Scientist: The target is a NERD domain-containing protein from Cupriavidus. What is its binding site like?

The target sequence: MKIPKSFTRRHPSTNTAACQAIRRDACRVLRRVAGDMALRPRDFTIREHRQRRREVDVFALHTDSLLVEIKHPAGAEGGVLMSYRTCRSRDDLTGGRENAVTVESLGSDQGYANLVATLRVVAGRRS

The starting minibinder, 94 residues long: MVKFIYEFDRSNPEQAELFERLREVLMDNMDEIADMSGIDEDGEFPVAFEWSGLGPDAPGEIATLSVNLATEEAKDKFRAFFYAAADRIIEENQ

Modelled complex:
């Protein structure tokens, strides 16, 4: 898939326009992932929240067994951090090991296809 | 806990714009919203836009905001904040 420029652009954490762009782009990417995983609309939610203590904006795709996160921490170099892990339910975010996703790997068709295939397997295996 | 729930009909351009602008206002005011929520802040604080009923690339679908609050009093305070923000956005955009 095409990587949003906002994901790799360096900018001050106080740049309002850049934060707004990341917010829009994160939601678009997560909706695209949900679609490519063939999730039905009732099978997932997308959440936005802020981890106040760490000053991190978090955008998450939640299913009954899978959490995919895009994080934008204040002062982070290189834009956003992306990861996935299993969870016990949509209401219980405790779960398995966090697995980092290299944002640049989304830019290749093979890298993105491999991610989607991995996420489908992980979502089918409840931990 | 109690939930505040609001639906946006994104097929309506005014509602689609309100949806995007309210997302910005809520995120920009997370500390104040966390304080009014009554929820313990030692962990992660889940004030979130939750979208259900949406498919990818599906224009015109209903987006649903859901916000967790500790009590009915907290919900009433958030409702007042939410409608004040929504009214301000409508006036600024239109």
């Amino acid at each position: 898939m095409k990587i949003p420029k906002s994901f790799t652009r360096r900018h001050p954490s106080t740049n309002t326009a850049a934060c707004q762009a990341i917010r829009r782009d994160a939601c678009r990417v997560l909706r695209r992932v949900a679609g490519d995983m063939a999730l039905r609309p009732r099978d997932f939610t997308i959440r936005e929240h802020r981890q106040r203590r760490r000053e991190v904006d978090v955008f998450a795709l939640h299913t009954d067994s899978l959490l995919v996160e895009i994080k934008h921490p204040a002062g982070a170099e290189g834009g956003v951090l992306m990861s996935y892990r299993t969870c016990r339910s949509r209401d219980d975010l405790t779960g398995g090991r966090e697995n980092a996703v290299t944002v640049e790997s989304l830019g290749s068709d093979q890298g993105y296809a491999n991610l989607v295939a991995t996420l489908r397997v992980v979502a089918g295996r409840r931990s | 806990m109690v939930k505040f729930i609001y639906e946006f009909d994104r097929s309506n351009p005014e509602q689609a714009e309100l949806f995007e602008r309210l997302r910005e206002v809520l995120m920009d005011n997370m500390d104040e919203i966390a304080d009014m929520s009554g929820i313990d802040e030692d962990g992660e604080f889940p004030v979130a836009f939750e979208w259900s009923g949406l498919g990818p690339d599906a224009p015109g679908e209903i987006a649903t905001l859901s916000v967790n609050l500790a009590t009915e009093e907290a919900k009433d305070k958030f409702r007042a904040f939410f409608y004040a923000a929504a009214d301000r956005i409508i006036e600024e955009n239109q």

Colleague: The site is rich in arginine. It includes a target helix bearing Gln20, Arg23 and Arg24, a strand running through Ile46 to Arg50, and Arg52 just beyond. All structures and binding effects here are computed, and none has been checked by experiment.

Scientist: What does changing binder phenylalanine 45 to tyrosine do?

Colleague: Computed binding goes up sharply, and this variant becomes the incumbent, the design that replacements build on. In its loop, Phe45 only grazes target Arg50. Tyr45 lies against target Arg50, Gln51 and Arg52 and forms a backbone hydrogen bond with Arg50. The loop probably seats better, outweighing a lost salt bridge between binder Asp35 and target Arg52.

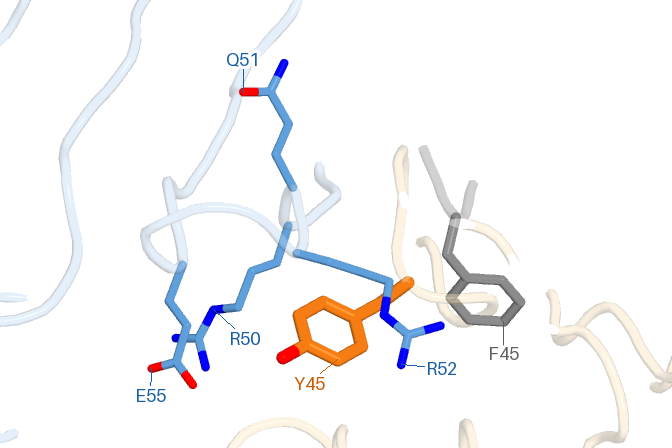
Phenylalanine 45 to tyrosine, with the old side chain gray, the new one orange, and target Arg50, Gln51, Arg52 and Glu55 blue. Only one of the repeated predictions is pictured each time, with dashes for its possible hydrogen bonds; a bond that most other predictions lack is treated as absent in the text.

Scientist: And binder alanine 48 to valine?

Colleague: It comes out behind in the prediction. Ala48, in a loop, brushes target Arg47, Glu48 and His49. Valine rests against Arg47, but binder Glu44 loses its salt bridge to that arginine, perhaps a poor trade.

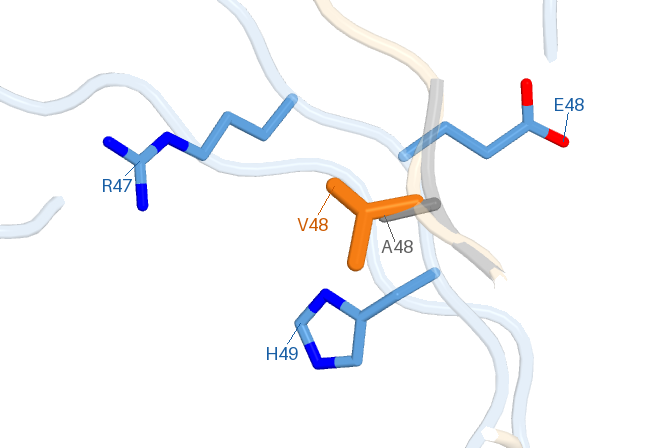
Alanine 48 to valine, beside target Arg47, Glu48 and His49.

Scientist: What about glutamate 24 to aspartate, in the binder's first helix?

Colleague: This variant is predicted to bind better and becomes the incumbent. Glu24 hydrogen-bonds to target Gln20, whereas Asp24 sits against Gln20 and forms salt bridges with target Arg23 and Arg24. Binder Glu20 also pairs with Arg24. The shorter side chain seems to place its charge better between the arginines.

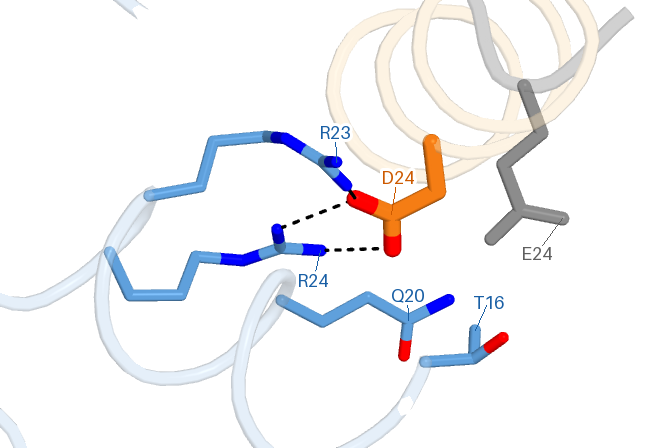
Glutamate 24 to aspartate, with target Thr16, Gln20, Arg23 and Arg24.

Scientist: How does aspartate 28 to glutamate fare, on the same helix?

Colleague: It is predicted to impair binding. Asp28 has a hydrogen bond to target Gln20 and a salt bridge to target Arg23, while Glu28 merely skims target Thr16. Binder Glu20 and Asp24 also lose their bridges to target Arg24. With charge unchanged, the extra length is the likely cause.

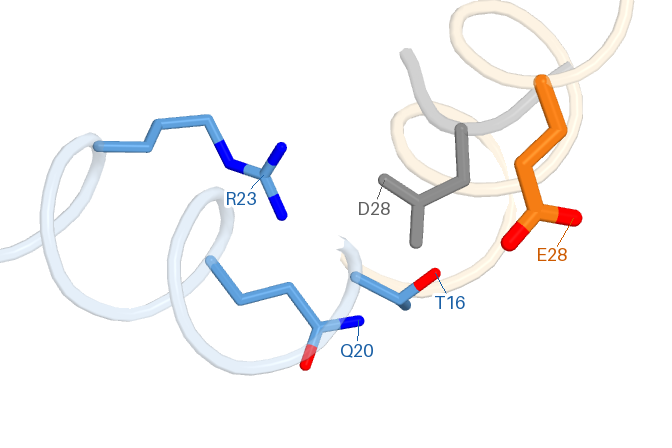
Aspartate 28 to glutamate, near target Thr16, Gln20 and Arg23.

Scientist: And binder glutamate 41 to aspartate?

Colleague: Computed binding is about the same, so the incumbent stays. Either loop residue hydrogen-bonds to target Arg52 through its backbone, which may explain why side-chain length matters little.

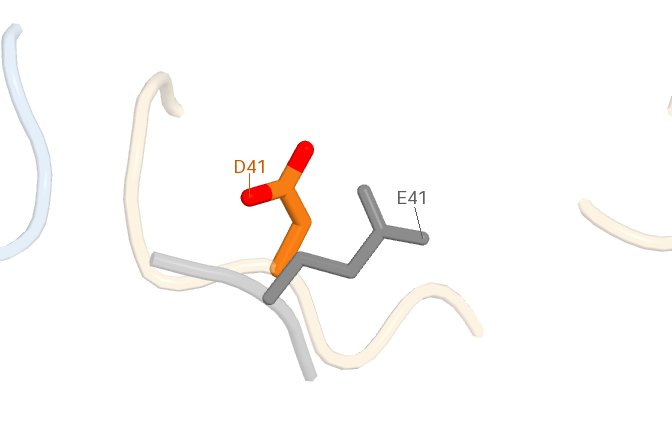
Glutamate 41 to aspartate, with no target residue close enough to draw.

Scientist: What happens with binder aspartate 24 to tyrosine?

Colleague: The variant is expected to be a much weaker binder. Tyrosine lies against target Gln20 and Arg23 and hydrogen-bonds to the Gln20 backbone, but the aspartate's salt bridges to target Arg23 and Arg24 are gone. A neutral ring apparently cannot stand in for the charge.

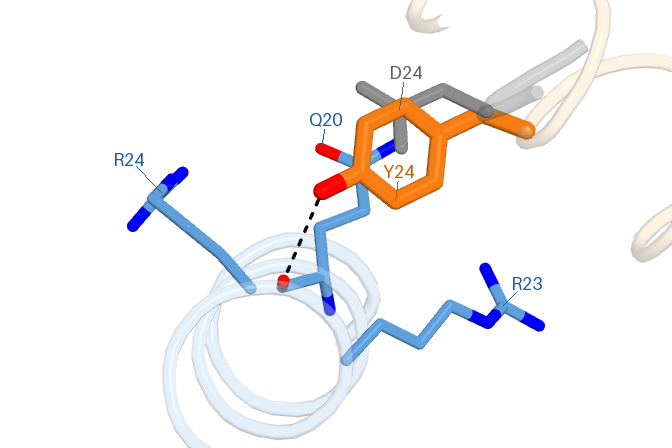
Aspartate 24 to tyrosine, with target Gln20, Arg23 and Arg24.

Scientist: What about phenylalanine 49 to glutamine, in the binder's second strand?

Colleague: It comes out far behind in the prediction. Phe49 makes a backbone hydrogen bond with target Glu48. The glutamine variant has no reliable modeled placement, so contacts cannot explain the result. The ring may help hold the strand in shape.

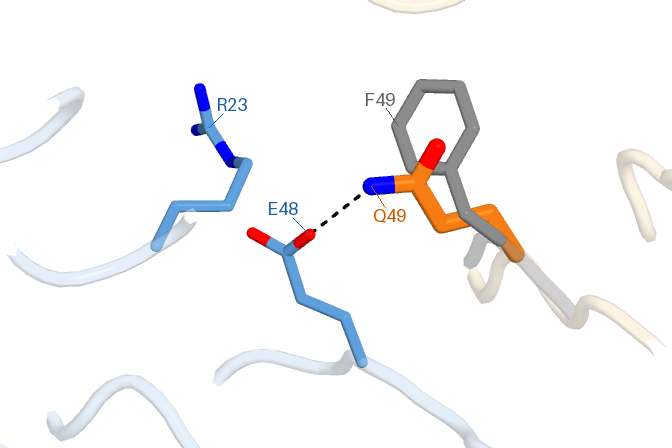
Phenylalanine 49 to glutamine, with target Arg23 and Glu48.

Scientist: And binder aspartate 28 to tyrosine?

Colleague: Computed binding goes down steeply. Tyr28 finds no lasting partner in place of target Gln20 and Arg23, and binder Glu20 and Asp24 again lose their bridges to target Arg24. Together with the glutamate variant, this suggests the position needs a short acid.

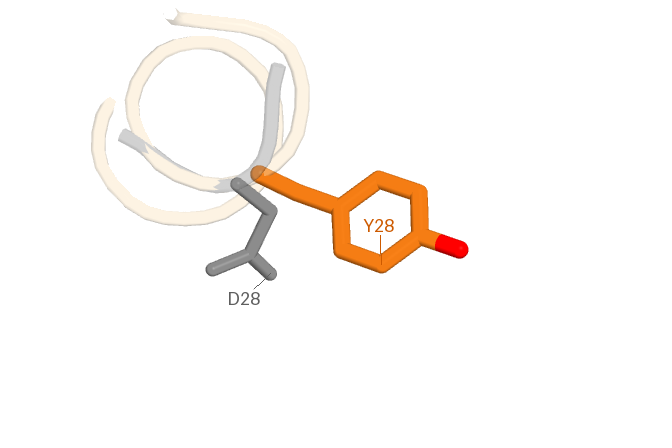
Aspartate 28 to tyrosine, with the old binder overlaid on the new pose and no target residue near enough to draw.

Scientist: How about binder glycine 43 to leucine?

Colleague: It is predicted to bind much worse. Gly43 forms a backbone hydrogen bond with target Arg52. Leucine keeps no stable contact, and binder Ile39 and Glu41 lose their backbone bonds to Arg52 too. Glycine probably permits a loop shape that leucine resists.

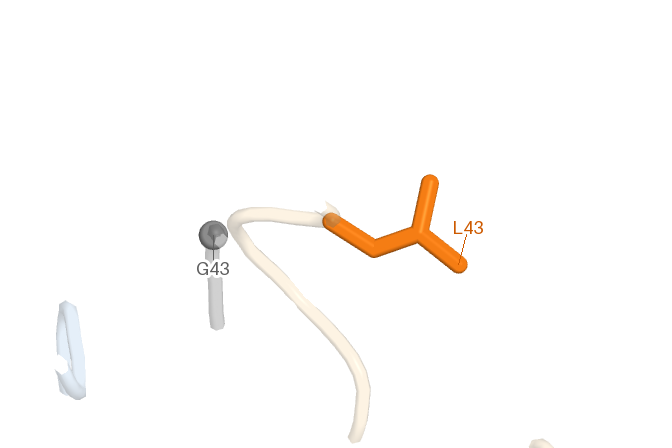
Glycine 43 to leucine, with no target residue within drawing range.

Scientist: What does methionine 30 to tyrosine do in the binder's first helix?

Colleague: It comes out ahead in the prediction and is the new incumbent. Met30 leans on target Arg50, while Tyr30 spans target His49, Arg50 and Arg52, whose flat side-chain groups suit an aromatic ring. The binder also shifts, bringing its Met27 against target His49 and Asp57, so the gain may extend beyond the ring itself.

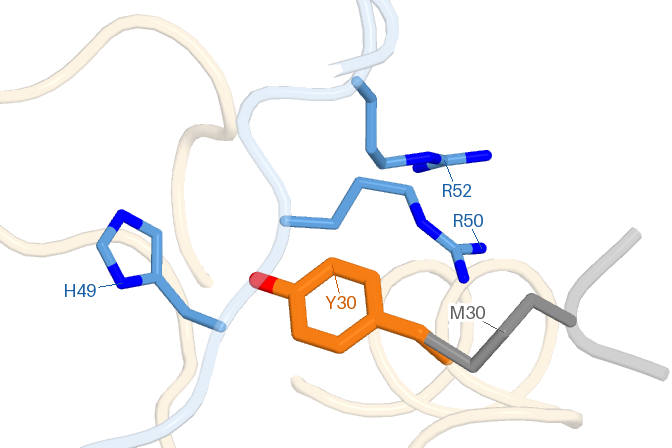
Methionine 30 to tyrosine, beside target His49, Arg50 and Arg52.

Scientist: And binder proline 56 to glutamate?

Colleague: It comes out about level in the prediction and is not kept. Pro56, in a loop, rests on target Gly35, whereas glutamate hydrogen-bonds to the backbone of target Arg32. The exchange appears roughly even.

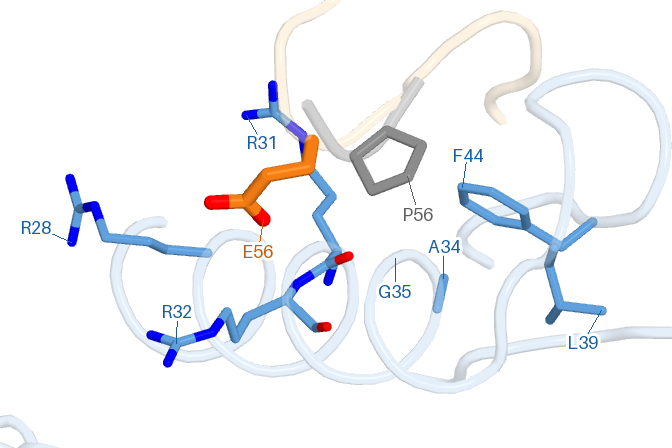
Proline 56 to glutamate, with target residues including Arg31, Arg32 and Gly35.

Scientist: What about binder glutamate 44 to asparagine?

Colleague: That variant is expected to be a weaker binder. Glu44, in a loop, only brushes target Thr94, and asparagine has no persistent contact. The cost may be indirect, since binder Met27 loses a backbone hydrogen bond to target Arg50 and binder Tyr45 comes away from target Leu93.

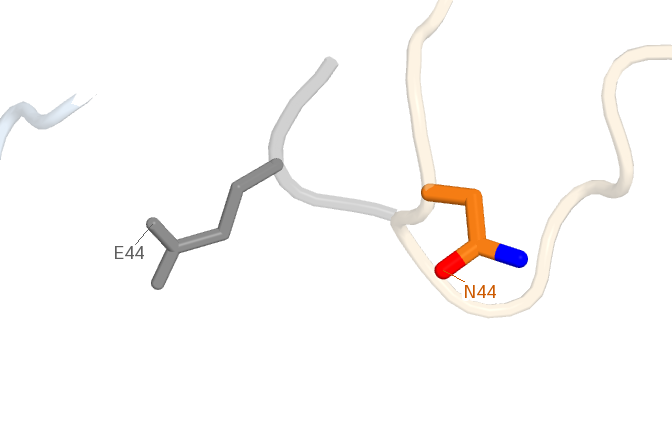
Glutamate 44 to asparagine, with the old binder superposed on the new pose and no target residue close enough to show.

Scientist: How does binder tyrosine 30 to phenylalanine compare?

Colleague: It is predicted to impair binding severely. Phenylalanine still meets target Arg50 and Arg52 but loses His49. The binder shifts, and its Met27 parts from target Glu48 and His49. The hydroxyl seems to matter for this arrangement, though no hydrogen bond from it is evident.

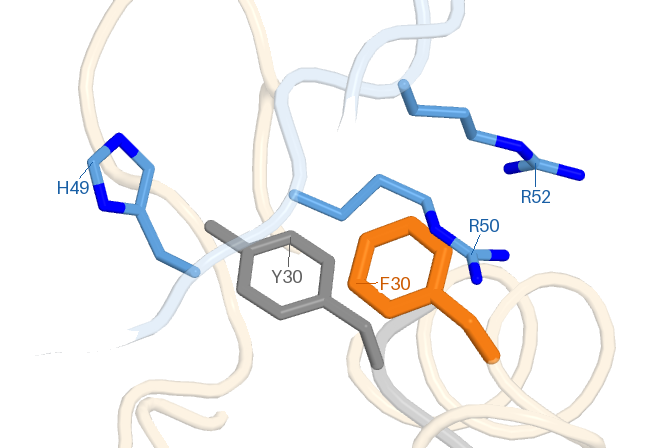
Tyrosine 30 to phenylalanine, with target His49, Arg50 and Arg52.

Scientist: And binder proline 46 to tryptophan?

Colleague: Computed binding goes down a long way. Pro46 nestles against target His49, and its backbone hydrogen-bonds to target Arg47. Tryptophan holds neither contact, and binder Tyr30 also loses His49. The compact, rigid proline plausibly sets this loop's shape.

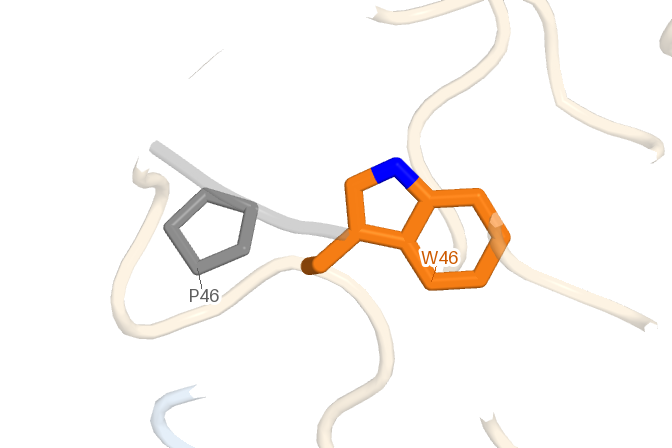
Proline 46 to tryptophan, with the old binder laid over the new pose and no target residue in drawing range.

Scientist: What about binder glycine 55 to serine?

Colleague: Predicted binding is essentially unchanged, and the incumbent stands. Gly55, in a loop, lightly touches target Arg31 and Pro41. Serine settles against Pro41, which apparently adds little.

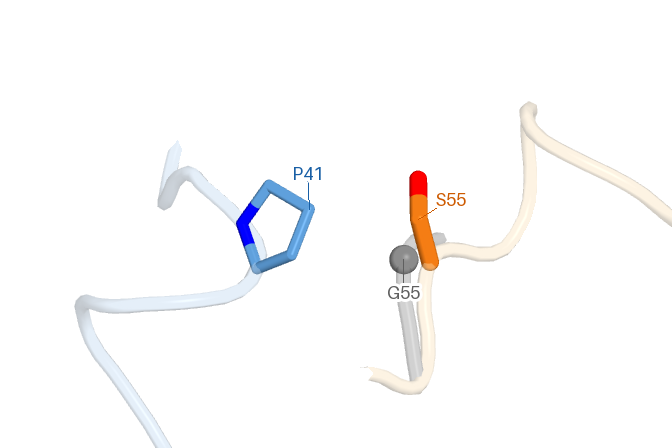
Glycine 55 to serine, beside target Pro41.

Scientist: And aspartate 31 to glutamine, in the binder's first helix?

Colleague: The variant is predicted to bind worse. Asp31 forms salt bridges with target Arg50 and Arg52, while neutral glutamine scarcely reaches Arg52. Losing the charge is the likely reason.

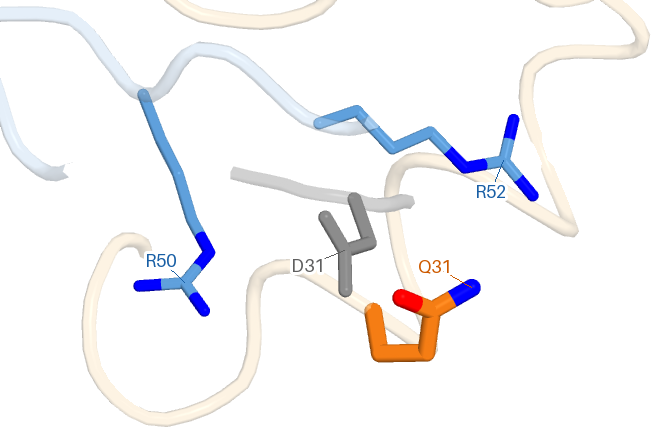
Aspartate 31 to glutamine, with target Arg50 and Arg52.

Scientist: Which design ranks best overall?

Colleague: The incumbent carrying phenylalanine 45 to tyrosine, glutamate 24 to aspartate and methionine 30 to tyrosine. It is predicted to bind far better than the start, and its interface is modeled with confidence. In this complex, binder Tyr45 lies against target Asp92 and Leu93 and hydrogen-bonds to both.

Its sequence: MVKFIYEFDRSNPEQAELFERLRDVLMDNYDEIADMSGIDEDGEYPVAFEWSGLGPDAPGEIATLSVNLATEEAKDKFRAFFYAAADRIIEENQ

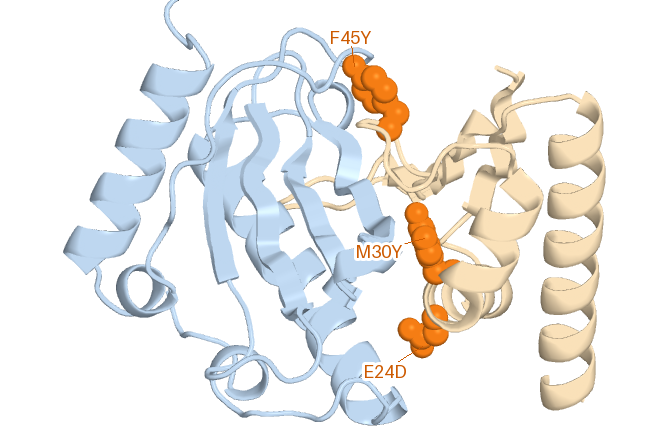
The whole final complex, with the target pale blue, the binder pale orange, and side chains that differ from the start as orange spheres.

Scientist: So what does this target want from a binder?

Colleague: The predictions favor acids on the binder's first helix, facing the target's arginines: Asp24 and Asp28 toward the helix carrying Arg23 and Arg24, and Asp31 toward Arg50 and Arg52. At binder positions 24 and 28, aspartate ranks above glutamate and far above tyrosine. At binder positions 30 and 45, tyrosine is strongly preferred to phenylalanine.

They also favor keeping binder Gly43, Pro46 and Phe49, which support backbone hydrogen bonds to the target, along with Glu44 and a small Ala48. Binder positions 41, 55 and 56 tolerate the replacements tried. What the predictions argue against is removing or lengthening the well-placed aspartates, making position 49 polar, and putting bulky side chains at loop positions 43 and 46.